User: The target is a Nudix hydrolase domain-containing protein from Vallitalea, possibly just one domain, and the binder is a nanobody. How does the starting design sit?

Target: MNIEFYDFLSDNDKLKFVVINARYKDEWIFVRHKERDTWEMPGGHIEKDEMPDKAAGRELYEETGAIDYKLIPICDYSVEIDGIKNYGRLYYADVVKLDDLGDFEIAEIMTKEELPTKLTYGEIIPILHKKIVSELELRDYKT

Starting nanobody: QVQLVESGGGLVQPGRSLRLSCAASGYSLDEANMAWYRQAPGKQRELVASIHVEDRTYYADSVKGRFTISRDNGKNTVYLQMNSLKPEDTAVYYCNVISLNYWGQGTQVTVSS

Here is the predicted structure of the unmutated complex.
């Protein structure tokens, strides 16, 4: 497994995923899919002909019910596993308001100051989370 | 490239109606998270209404039952129908594509006798 970070790629057609590290009332939002007992950051696939920022907003709403937020693109990343390399865009979201209108595929959301112990992508998520946090500190964002 | 053009504001008497429009160019509003915000003098900007995937909607408590957000994908336009207007609704109203954090000039709504 190899993870690389980029300043935003010039070719958005390479991007398959968006991942949003979302903060609400000074805690991070994590989601649990109905079929799992593990936690992950909000995110998902970019749809055909969809701008990455649109996909990020769509996934954030569908998975958490966020209806009032500021979405900030952070950087691009790649993950290579078994010779297959996939690209995504990382976002920070400063969420002001959540609605009860969550995605039916998501069984539960929670908020925590620290990463949950049971992560769906146990080696990937901590690396992405740390990258987003460090970028926010460099940019002097108040979370 | 992306432009939002807000219109339909004005001066009206209490109890009357206005319809605000937000037309987009360079960006498809289909399945976009769209919102109307307002800012009264000396107050912070607040969310009024939003429309999301499958046209699911949210309304602030202060406008529930009086305001309706809707979208016309054929015209690439979002509307805010404002009925039974009150002086407390006086504000500059802003259309926003939430994920883009883009703020236009806004349109003034003034409700006074």

Reply: Every structure and binding outcome here is a prediction, and nothing is measured. With each chain numbered sequentially, the nanobody covers the target's helix from D53 to E62 and the neighboring strands. CDR1 reaches target M51, K54, G57 and Y69. CDR2 lies against R58, Y61, E62, I67, K97 and D99, while CDR3 meets D53 and Y69. The nanobody's framework residues Y37 and L47 rest on target D68.

User: The first step is S28→G in CDR1, where the serine's backbone hydrogen-bonds to target K54. What happens?

Reply: The calculation strongly disfavors it and finds no reliable binding pose. Glycine keeps the backbone atoms, but its flexibility may unsettle the loop. The starting design remains the current lead.

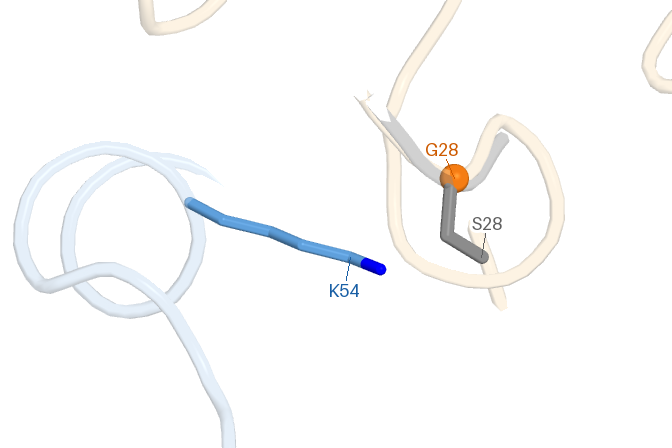
S28→G near target K54, overlaid on the earlier pose, with the old side chain gray, the new one orange and target residues blue. Dashes in these pictures mark polar contacts in a single prediction; the text goes by what most predictions agree on, which may be fewer bonds.

User: And R56→Y in CDR2? The arginine grazes target Y61 and L101.

Reply: That is predicted to be very damaging, and the placement becomes uncertain. Such light contacts do little to explain it.

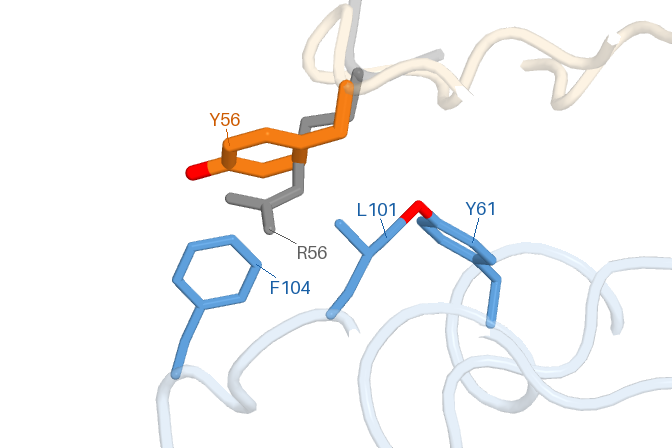
R56→Y with target Y61, L101 and F104.

User: CDR3's S99 lightly touches target D53, K54, G57, Y69 and L71. How does S99→M fare?

Reply: It brings a large predicted loss, with no dependable pose. Methionine may be too long for this space against the helix.

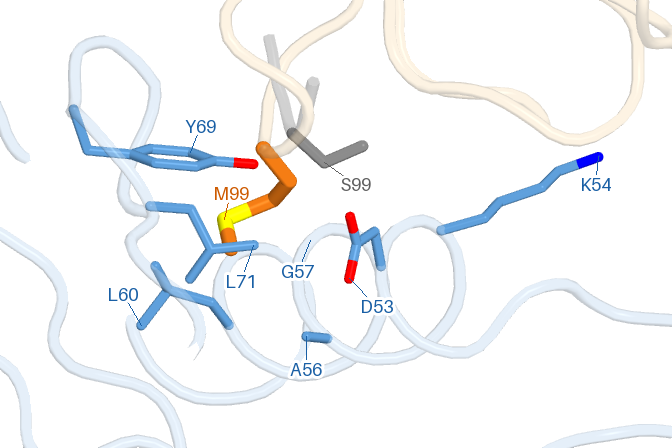
S99→M, overlaid on the earlier pose, among target D53, K54, G57, Y69 and L71.

User: What about Y27→F? That CDR1 tyrosine lies against target M51 and K54.

Reply: The predicted effect is strongly negative, and the complex cannot be modelled with confidence. Only the hydroxyl is removed, so it may matter, although it has no listed hydrogen bond to the target.

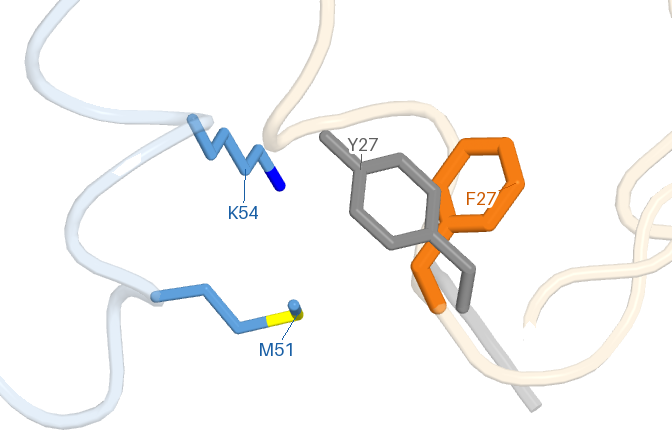
Y27→F, overlaid on the earlier pose, beside target M51 and K54.

User: And Y27→R, replacing the same ring against M51 and K54?

Reply: Predicted binding is much weaker, again without a trustworthy pose. Arginine puts positive charge near target K54, but since phenylalanine also fares badly, the position probably needs both ring and hydroxyl.

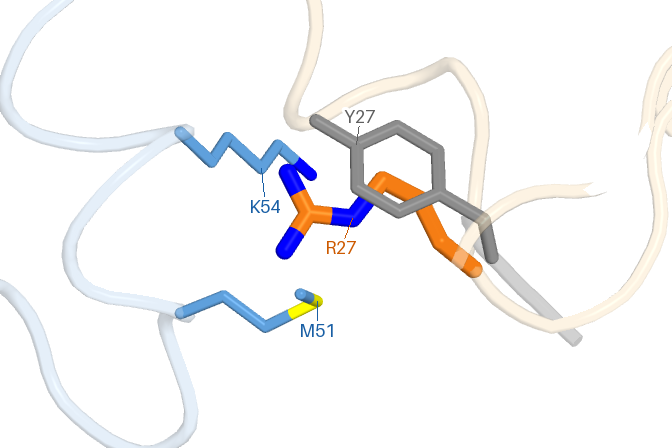
Y27→R, overlaid on the earlier pose, beside target M51 and K54.

User: N101 in CDR3 just brushes target K70. What does N101→E do?

Reply: It is predicted to be tolerated, with essentially no change, and is not carried forward. The glutamate lies against K70 and forms a salt bridge, but the cost of shedding water may cancel that attraction.

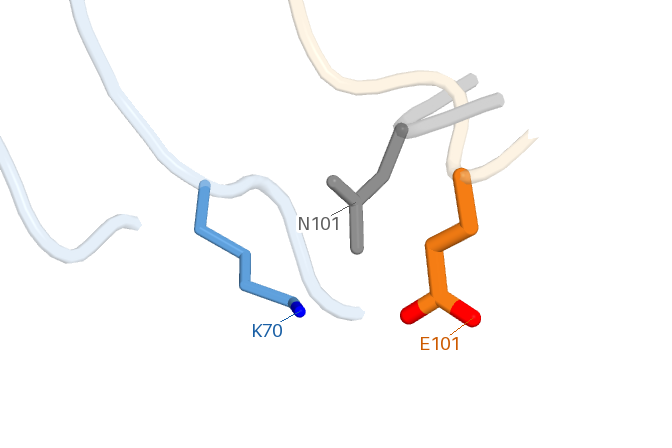
N101→E beside target K70.

User: How about S50→T in CDR2, where serine skims target I67?

Reply: The calculation favors it, and this becomes the current lead. Threonine's contact with I67 is just as light, so the interface offers no clear explanation. Its branched side chain may steady the nanobody's strand.

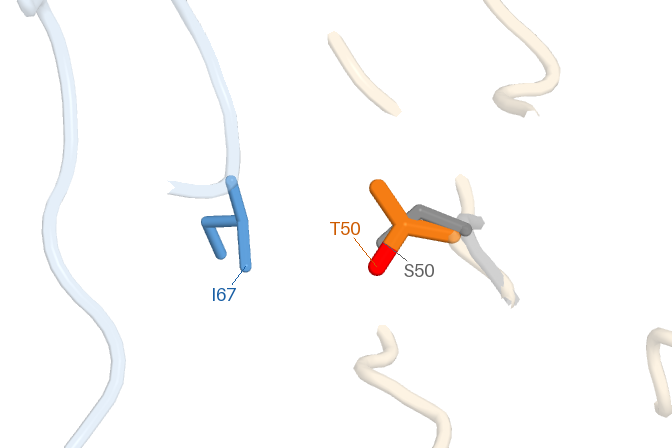
S50→T beside target I67.

User: What of S28→K, at the serine whose backbone bonds to target K54?

Reply: The predicted loss is large, and no convincing pose emerges. Lysine could repel K54, though the glycine result suggests that serine itself helps shape this loop.

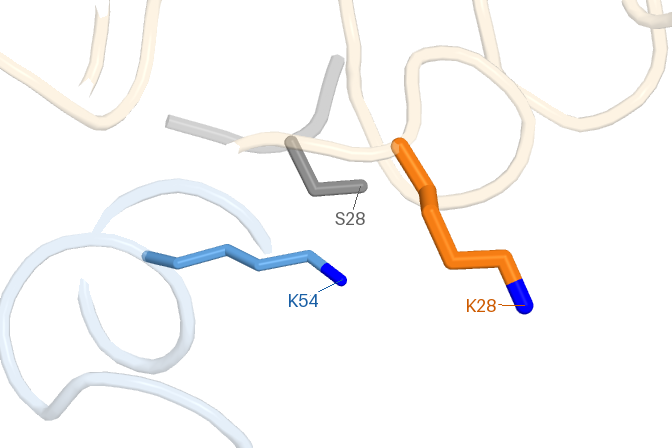
S28→K near target K54.

User: H52 in CDR2 nestles against target Y61 and I67. What follows from H52→M?

Reply: It is heavily disfavored by the calculation, leaving the binding arrangement unresolved. A flexible chain probably cannot reproduce the fit of a flat, polar ring here.

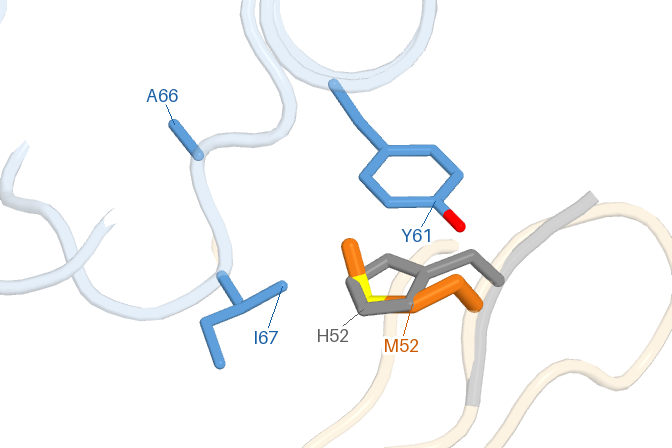
H52→M with target Y61, A66 and I67.

User: And Y58→W in CDR2? The tyrosine covers target I67, K97 and D99.

Reply: This is predicted to be advantageous and joins S50→T in the current lead. Tryptophan meets the same residues, and its broader ring plausibly covers I67 and the hydrocarbon stem of K97 better. Elsewhere, nanobody Y27 loses contact with target K54.

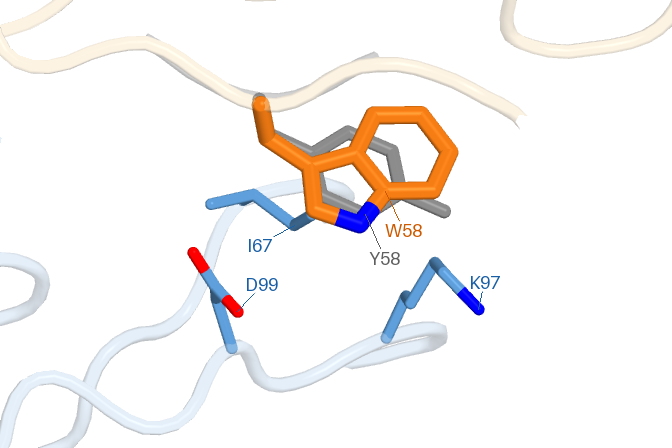
Y58→W against target I67, K97 and D99.

User: What does S99→D do? The nanobody's serine is still only loosely touching target D53, K54, G57, Y69 and L71.

Reply: It gives a large predicted gain and enters the current lead. The aspartate fits against target G57 and L71 and hydrogen-bonds to Y69. A close approach of like charges, nanobody E31 and target E47, also disappears. Unlike methionine, a short polar side chain seems able to fill this space and bond within it.

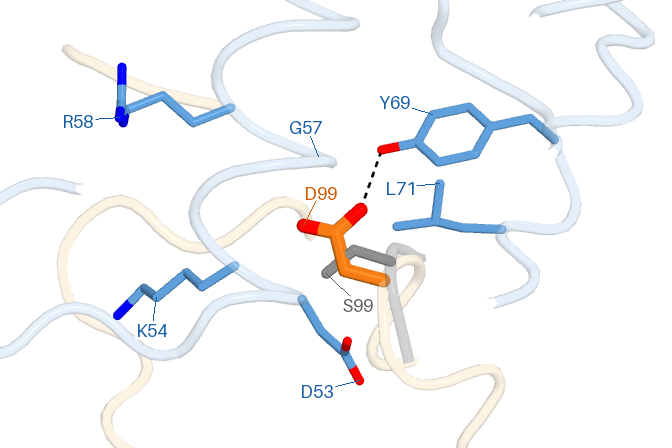
S99→D among target D53, K54, G57, R58, Y69 and L71.

User: How does D30→G go? This CDR1 aspartate bonds to target K54 through its backbone.

Reply: The predicted effect is sharply negative. Glycine holds no stable contact with the target, and nanobody V53 comes away from target R58. A looser CDR1 may disturb the fit along the helix.

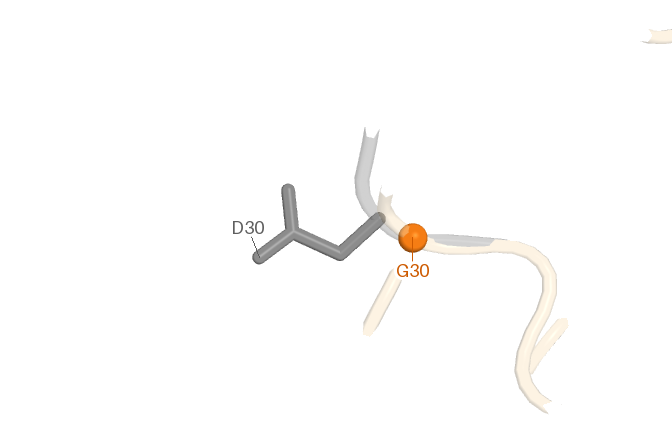
D30→G, with no target residue close enough to be drawn.

User: L100 in CDR3 rests on target D53. What about L100→V?

Reply: Predicted binding is far weaker. Valine meets target K54 instead, and nanobody Y27 regains its contact with K54. The shorter side chain apparently cannot reach D53, and the new contacts do not compensate.

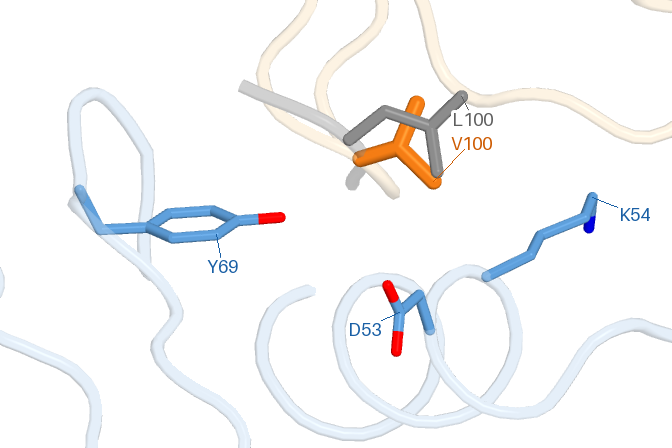
L100→V near target D53, K54 and Y69, with the earlier nanobody overlaid on the new pose.

User: And I98→L in CDR3, where isoleucine leans on target Y69?

Reply: The predicted effect is about neutral, so the current lead keeps isoleucine. Leucine still leans on Y69. Nanobody N33 and D99 lose their hydrogen bonds to Y69, and that D99 shifts from target G57 to K54. Meanwhile, nanobody Y27 meets K54 and T50 settles against target I67, so these changes may balance out.

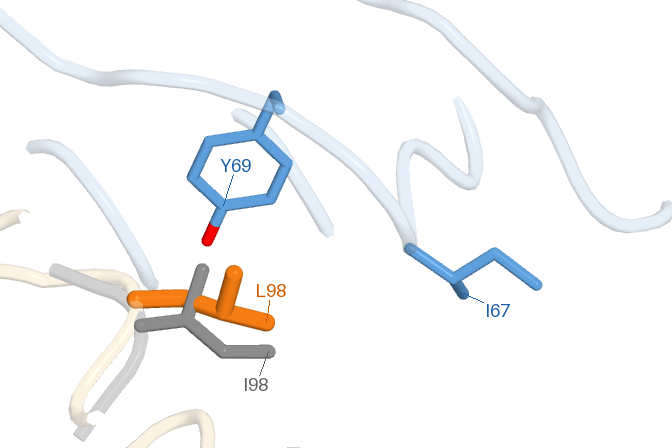
I98→L with target I67 and Y69.

User: In the current lead, nanobody R56 lies against target Y61. How does R56→L fare?

Reply: The calculation strongly disfavors it. Leucine touches target Y61 and F104, and nanobody Y27 regains K54. However, nanobody D99 leaves target L71, and nanobody E31 again approaches target E47. Given the tyrosine result too, arginine's charge or reach may help orient the nanobody on this acidic target.

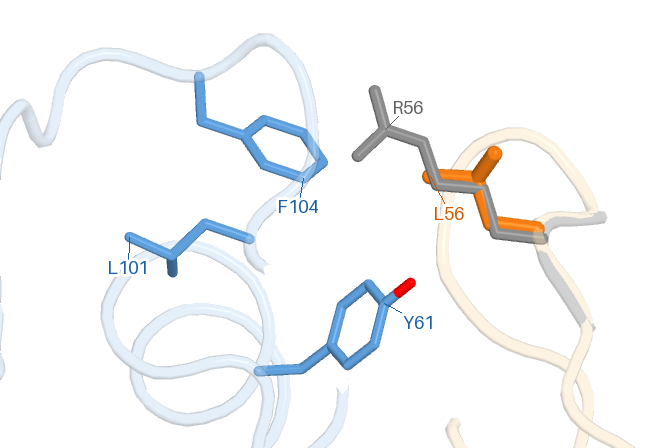
R56→L with target Y61, L101 and F104.

User: N33 in CDR1 hydrogen-bonds to target Y69 and the backbone of G57. What about N33→I?

Reply: It is predicted to be highly damaging, and no reliable pose remains. Isoleucine's side chain can make neither bond, which probably leaves polar groups on the target covered but unpaired.

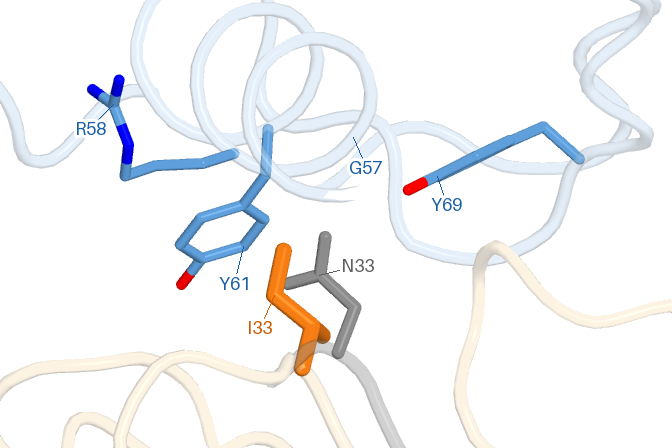
N33→I among target G57, R58, Y61 and Y69.

User: Which design comes out best overall?

Reply: The one carrying S50→T, Y58→W and S99→D. Its predicted binding is far stronger than the starting design's, and its interface is modelled confidently.

Final nanobody: QVQLVESGGGLVQPGRSLRLSCAASGYSLDEANMAWYRQAPGKQRELVATIHVEDRTWYADSVKGRFTISRDNGKNTVYLQMNSLKPEDTAVYYCNVIDLNYWGQGTQVTVSS

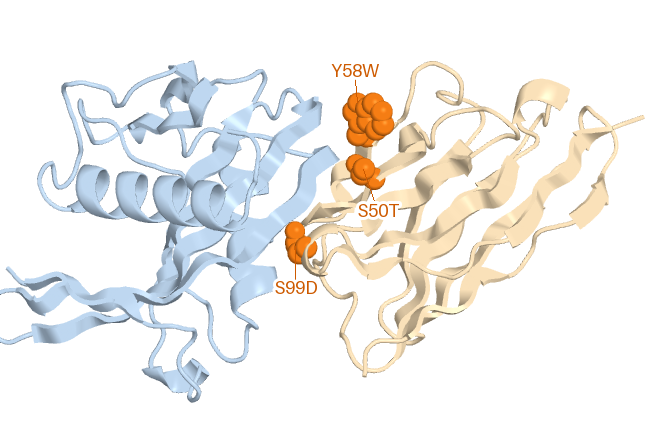
The final complex, with the target pale blue, the nanobody pale orange and the changed side chains as orange spheres.

User: So what does this target want from a binder?

Reply: Around target G57 and Y69, the predictions favor short hydrogen-bonding side chains, namely nanobody N33 and D99, with isoleucine or leucine beside them at 98. They favor a broad aromatic, W58, over target I67, K97 and D99, and threonine at nanobody position 50.

Along the helix, they favor keeping nanobody S28 and D30, whose backbones bond to target K54, and L100 against target D53. Nanobody H52 and R56 are preferred against target Y61, as is Y27 beside target M51. Nanobody Y37, L47 and V53 also form part of the interface but are untested.

The calculation disfavors glycine at nanobody 28 or 30, positive charge at 27 or 28, and the hydrophobic replacements tried at 33, 52, 56 and 99. Even trimming Y27 or L100 is predicted to be costly, while a new salt bridge to target K70 brings no clear predicted gain.